The binder covered a patch of β-strands and neighbouring loops and helices on a YbaB/EbfC family nucleoid-associated protein from Bacteroidota. The binder was a nanobody, and residues are numbered sequentially along each chain. All structures and binding outcomes were computed, with no measured affinities behind them.

Target sequence: MLNKLMGNLGPMKEVMDNTKKKLGAISVKGEAERGLVIVYANGNRRITEININQKLMDDGDKEAIEELVQIAINKALEHADSVNEMEMASAARNMIPGMF

Starting nanobody: QVQLQESGGGLVQPGGSLRLSCAASGSIFSIDQRGWYRQTPGNQRELVATIAGSGEIRYADSLKGRFTISRENAENTVYLQMNSLKPEDTAIYYCKYLIPLTSYVFLPYWGQGTQVTVSS

The predicted pose of the binder on its target:
């Protein structure tokens, strides 16, 4: 097992780099207030887009906007965490044949 | 596999109009978002407009009023009507679709780009 892992260090780096690239291309979404605030993130936990509906802006309730944005961001990050964990676990299975 | 085909670009005089279209083909059950982006040499792609599956539309603030995004769901197509074109609108225009994998995970697909040139 250890010798097999030591012999795989080059391919392991390549797989992890490819997995990070794949995660960077995946989009996840978090919403608040039936879509009045929508946040997109990628699988590497980077926020890529924040959309606040203009009607919410017109209402002018600063505290409500801030709260809904926070809710949407946290939901997007939860989904980013889930997809990241899933893809990293899948990558690990493929690097160690017979482990699963 | 989803493929995007852009059309409608070209050369136009200042003050003119162009209509861009982007049709998606392949196995598509739903589309979360369709959009247009543009890019000039040496710069990052910038948002022009998006339209969500719900019909909700967003524009870049600087382009609001001159450009109109619309869609045709039966043909999985998005359009960009560009009016009152200015030399600074010269760019490569790209369409982008977000296609769901799950209820909250999406894959972006990009077109190849279509050149829009506004010059006298």
């Amino acid at each position: 097992m250890l010798n097999k892992l030591m012999g795989n260090l080059g391919p392991m780096k390549e797989v992890m780099d490819n997995t990070k690239k794949k995660l960077g291309a995946i989009s996840v979404k978090g919403e608040a207030e039936r879509g009045l605030v929508i946040v997109y993130a990628n699988g590497n936990r980077r926020i890529t887009e924040i959309n606040i509906n203009q009607k919410l802006m017109d209402d002018g309730d600063k505290e409500a906007i801030e709260e809904l944005v926070q809710i949407a961001i946290n939901k997007a990050l939860e989904h980013a965490d889930s997809v990241n964990e899933m893809e990293m676990a899948s990558a690990a299975r493929n690097m160690i044949p017979g482990m699963f | 596999q989803v493929q995007l085909q852009e059309s409608g670009g070209g050369l136009v005089q200042p003050g003119g109009s162009l209509r861009l279209s982007c049709a998606a083909s392949g196995s598509i059950f739903s589309i979360d978002q369709r959009g247009w982006y543009r890019q000039t040499p040496g710069n990052q792609r910038e948002l022009v407009a998006t339209i969500a599956g719900s019909g909700e539309i967003r524009y870049a603030d600087s382009l609001k009023g001159r450009f109109t995004i619309s869609r045709e769901n039966a043909e999985n197509t998005v359009y960009l009507q560009m009016n009152s074109l200015k030399p600074e609108d010269t760019a490569i225009y790209y369409c982008k679709y977000l296609i769901p994998l799950t209820s909250y995970v999406f894959l972006p697909y990009w077109g190849q780009g279509t050149q829009v040139t506004v010059s006298s």

In the starting model, Y104 and F106 of CDR3 paired backbone to backbone with target strand residues K29 and S27, while L98 lay against target Y40 and P108 against target A25. D32 of CDR1 formed a salt bridge with target K29 and a hydrogen bond with target Y40. In CDR2, E56 and R58 hydrogen-bonded to target N53 and N51, respectively. Each design was built on, and compared with, the best so far, termed the incumbent.

I57L left the nanobody an equally good predicted binder. Neither isomer at this CDR2 position made steady contact with the target, and although R58 gained packing against target E49, the incumbent was unchanged.

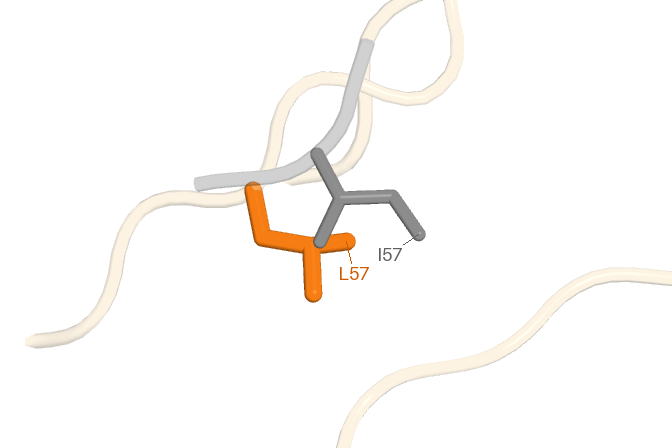
I57L, with no target residue near enough to draw; close-ups show old side chains in gray, new ones in orange and target residues in blue. The close-ups each come from a single predicted structure, whose polar contacts are dashed; some don't hold up in repeat predictions, and the text doesn't count them.

The F106Y/P108G variant's predicted affinity decreased. Y106 kept the strand pairing and added a hydrogen bond to target K29, but no longer packed against target V28. G108 exchanged proline's packing on target A25 for a backbone hydrogen bond. Lost nonpolar contact or a more flexible CDR3 may have outweighed the new bonds.

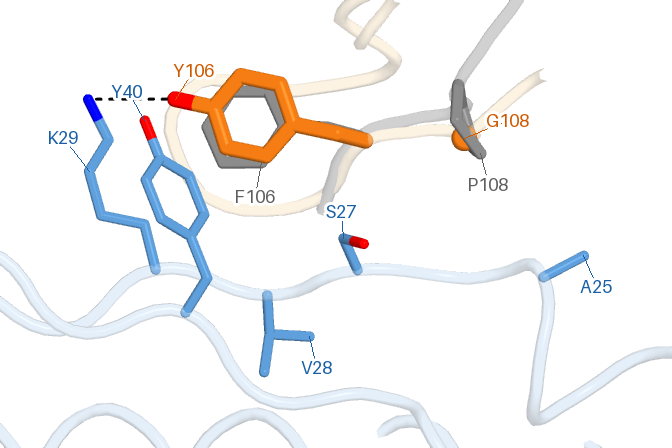
F106Y/P108G with target A25, S27, V28, K29 and Y40.

D32N/F106Y greatly reduced predicted affinity, and the complex could not be modelled reliably. Asparagine lacks the charge that paired D32 with target K29, a plausible cause, although the accompanying tyrosine prevented firm attribution.

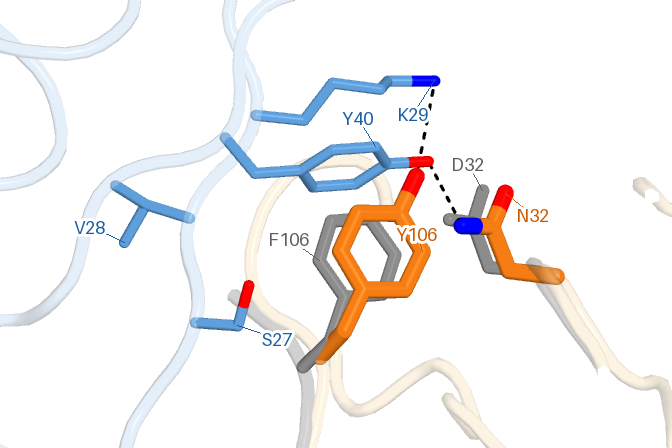
D32N/F106Y with target S27, V28, K29 and Y40.

With Y104D/F106V, predicted binding weakened, and the nanobody's placement was again uncertain. Both strand-pairing CDR3 residues lost their aromatic rings, which had covered target H79 and the surface around target Y40. The smaller replacements may have covered these poorly.

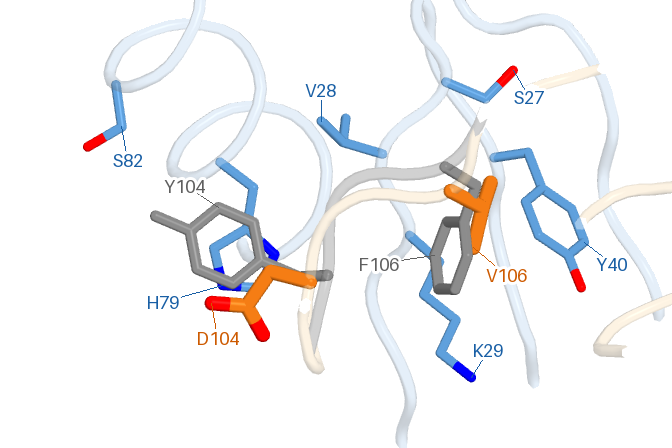
Y104D/F106V with target S27, V28, K29, Y40, H79 and S82.

D32L/R58Y/Y104T left a much weaker predicted binder, with no dependable binding mode. The substitutions removed the side chains that had engaged target K29, N51 and H79, one in each CDR, so their effects could not be separated.

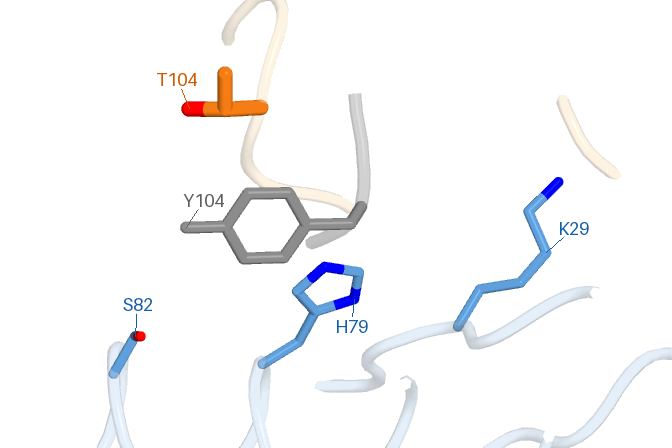
Y104T, with the variant laid onto the incumbent's pose, beside target K29, H79 and S82.

The E56L/V105T variant's predicted affinity was maintained. L56 traded a hydrogen bond to target N53 for packing against target I38, N51 and N53, suggesting that the glutamate was dispensable. Position 105 only grazed the target strand with either side chain. The incumbent was retained.

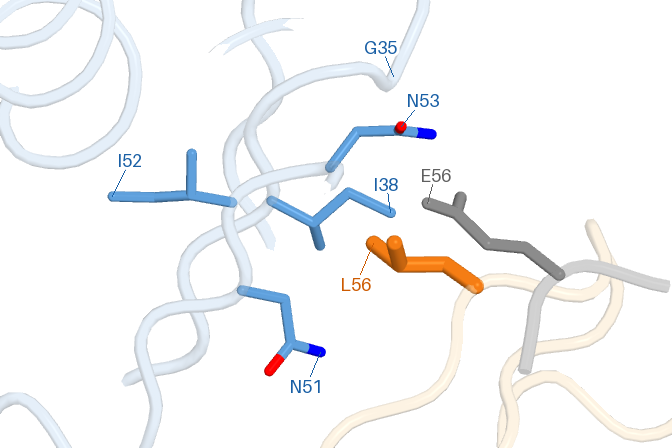
E56L with target G35, I38, N51, I52 and N53.

D32E/Q33R/R58N was neutral with respect to predicted affinity and was not kept. E32 preserved both interactions of the aspartate, suggesting that charge mattered more than length there. R33 gained packing on target Y40 and a salt bridge with target E49, while N58 largely withdrew from target N51, and these changes may have offset each other.

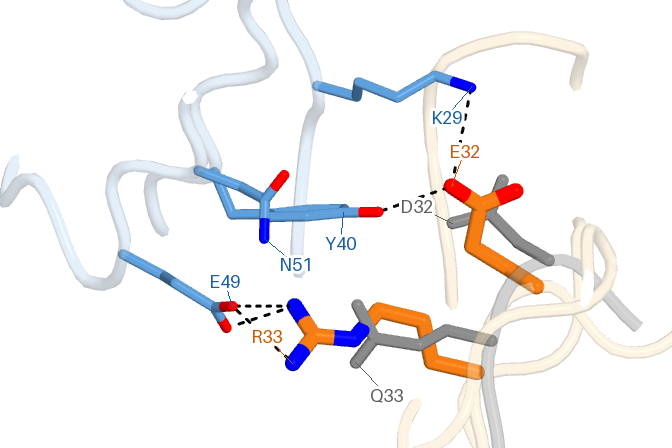
D32E/Q33R with target K29, Y40, E49 and N51.

With I57L/R58N/F106L, predicted binding improved, and this design became the incumbent. L106 kept the strand pairing and the packing on target S27, K29 and Y40, giving up only V28. N58 hydrogen-bonded to target E49 instead of N51, and D32 gained packing on target K29. L57 still made no steady contact and had been neutral alone, pointing to positions 58 and 106 without distinguishing between them.

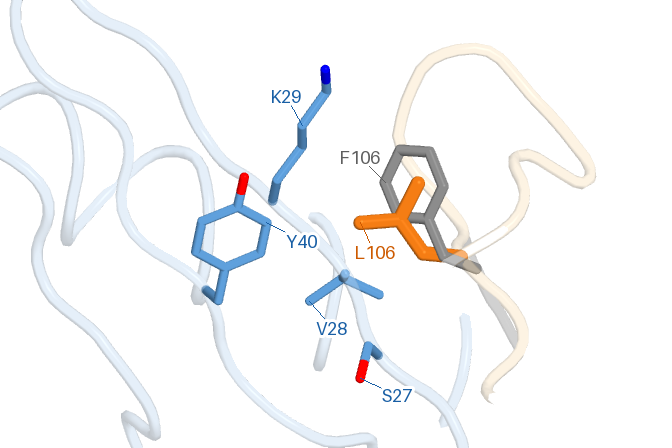
F106L with target S27, V28, K29 and Y40.

Y104N left a weaker predicted binder. The asparagine still paired with the backbone of target K29 and touched target H79, but in CDR2, E56 lost its contacts with target N53 and N58 its hydrogen bond to target E49. The local contacts did not explain this, though a large ring at 104 may help to seat the whole nanobody.

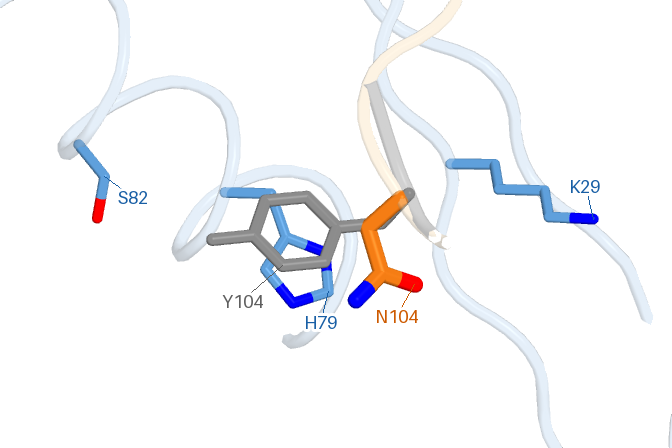
Y104N with target K29, H79 and S82.

The E56G variant's predicted affinity increased, making it the incumbent. The glutamate had contacted target N51, N53 and Q54, whereas glycine made a backbone hydrogen bond to target N51. Q33 gained packing on target Y40, and T50 and N58 on target E49. Removing the side chain probably let the nanobody settle closer to the sheet.

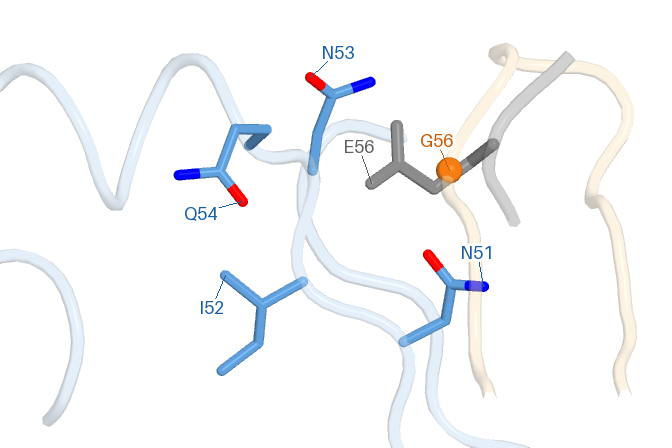
E56G with target N51, I52, N53 and Q54.

N58D reduced predicted affinity. The aspartate still packed against target E49, but replaced an amide that donated a hydrogen bond with a carboxylate of the same charge as its partner. The lost bond and the repulsion together offered a likely explanation.

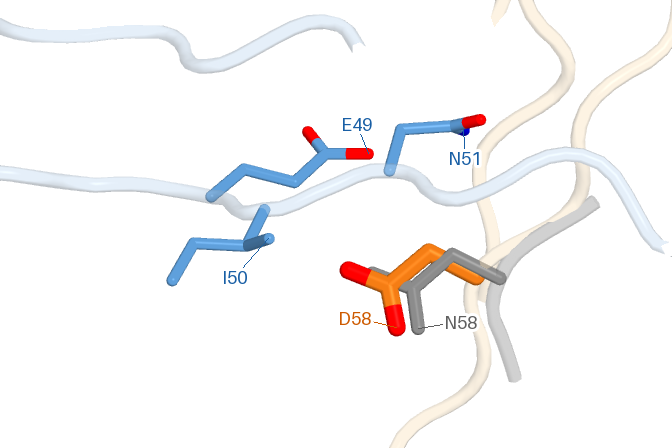
N58D with target E49, I50 and N51.

With T50F/A52L, predicted binding weakened. F50 lay against target E49 but could not reproduce the threonine's hydrogen bond, while L52 reached target I38. G56 lost its bond to target N51, D32 lost packing on target K29, and Q33 exchanged packing on target Y40 for a hydrogen bond. The added bulk may have pushed CDR2 off the sheet.

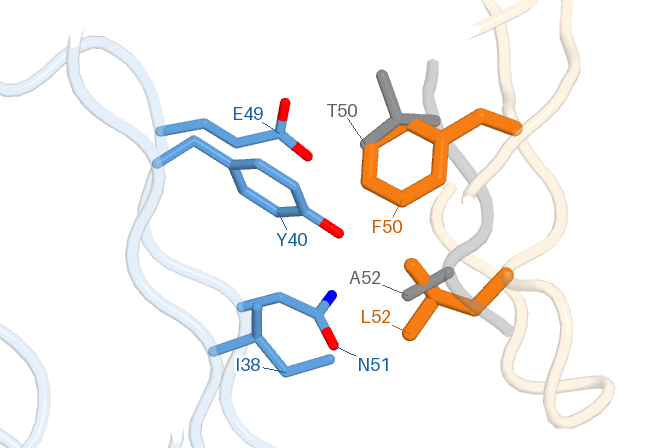
T50F/A52L with target I38, Y40, E49 and N51.

G53P/S54E left a stronger predicted binder, which became the incumbent. P53 packed against target I38, where glycine had made no steady contact. E54 replaced the serine's hydrogen bond to the backbone of target G35 with packing on that residue and a backbone hydrogen bond to target N53. These contacts, and perhaps a stiffer loop, apparently outweighed lost packing by D32 on target K29 and by T50 on target E49.

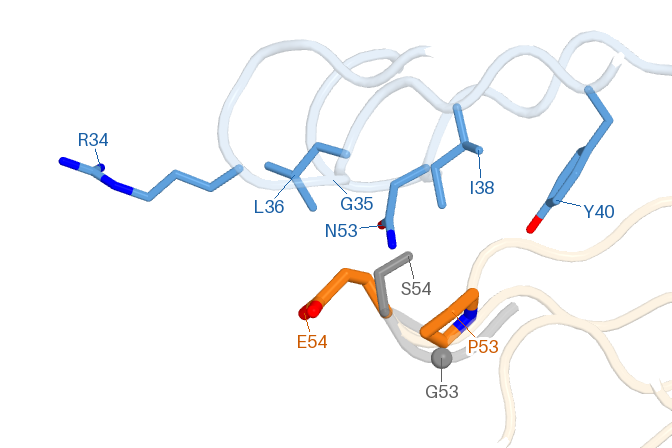
G53P/S54E with target R34, G35, L36, I38, Y40 and N53.

The P53S/G56T/L106F variant's predicted affinity decreased sharply. S53 lost the contact with target I38, T56 lacked glycine's bond to target N51, and E54 disengaged from target G35 and N53. N58 shifted from target E49 to N51. Because F106 kept the leucine's contacts and regained target V28, disruption of CDR2 seemed the likelier cause, though it was not isolated.

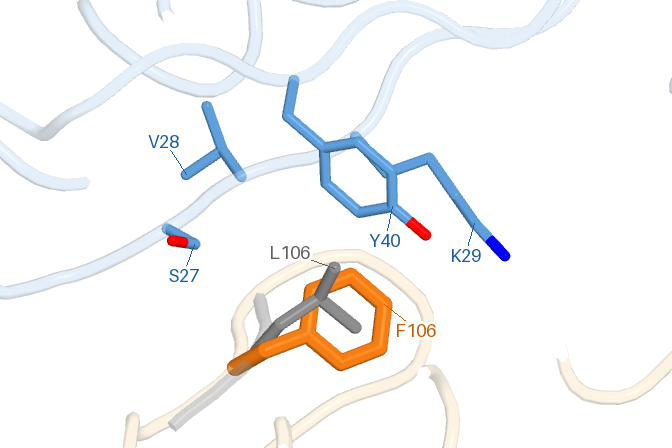
L106F with target S27, V28, K29 and Y40.

N58S/S103K/L106M reduced predicted affinity. The shorter S58 gave up packing on target E49, and K103, like the serine before it, only brushed target K29. M106 preserved the leucine's contacts and added target V28, while V105 gained packing on target V83 and D32 on target K29. The loss at 58 or a positive charge near target K29 may have contributed, but the contacts gave no clear answer.

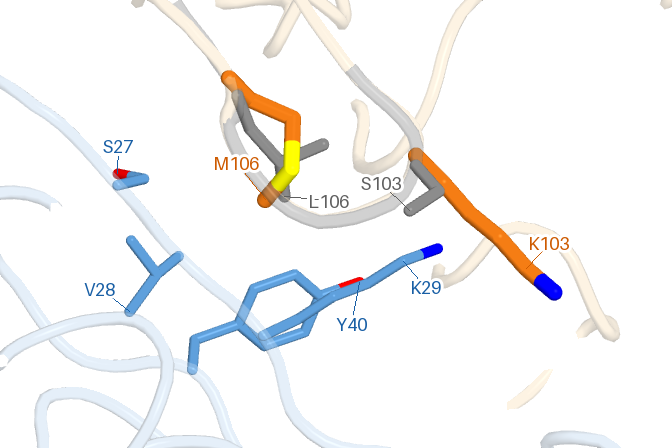
S103K/L106M with target S27, V28, K29 and Y40.

With T50D/L57Y/Y104W, predicted binding held steady, and the incumbent was retained. W104 kept the strand pairing and extended its packing from target H79 to V28 and V83, while Y57 remained peripheral. D50 exchanged a hydrogen bond to target E49 for a like-charge approach, and D32 came near target E31. N58 moved from target E49 to the backbone of target I50, and P108 left target A25. The larger ring may have compensated for the unfavorable charges.

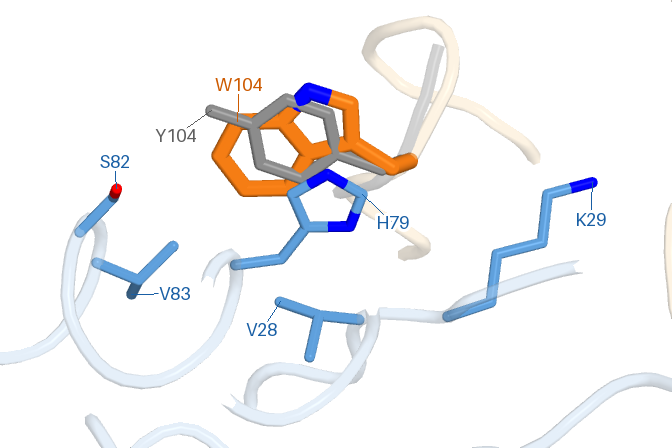
Y104W with target V28, K29, H79, S82 and V83.

The best design overall carried G53P/S54E/E56G/I57L/R58N/F106L. Its interface was modelled with confidence, and its predicted binding was far better than that of the starting nanobody.

Final nanobody: QVQLQESGGGLVQPGGSLRLSCAASGSIFSIDQRGWYRQTPGNQRELVATIAPEGGLNYADSLKGRFTISRENAENTVYLQMNSLKPEDTAIYYCKYLIPLTSYVLLPYWGQGTQVTVSS

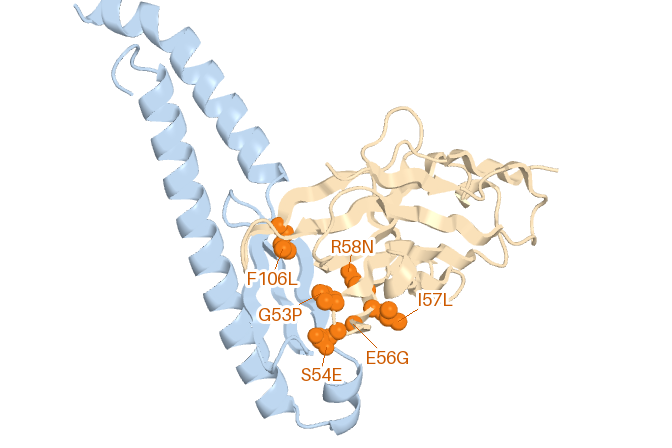
The final complex, with the target in pale blue, the nanobody in pale orange and side chains that differ from the start as orange spheres.

Overall, the predictions favored a binder whose CDR3 paired with the target strand at S27 and K29, with a large aromatic residue at 104 over target H79 and a nonpolar residue at 106 over target Y40. Leucine served at 106 in the best design, supported by L98 on target S27 and Y40 and by P108 on target A25. Target K29 was best met by an acidic residue at 32. In CDR2, the predictions favored glycine at 56 beside target N51, the P53/E54 pair against target I38, G35 and N53, and uncharged polar residues, T50 and N58, facing target E49.

The predictions disfavored small polar residues at 104 and aspartate at 58. Removing the charge at 32, introducing tyrosine at 106, adding bulk at both 50 and 52, and replacing P53 and G56 also accompanied weaker predicted binding, although only in combined substitutions. Extra contacts alone did not ensure a predicted gain.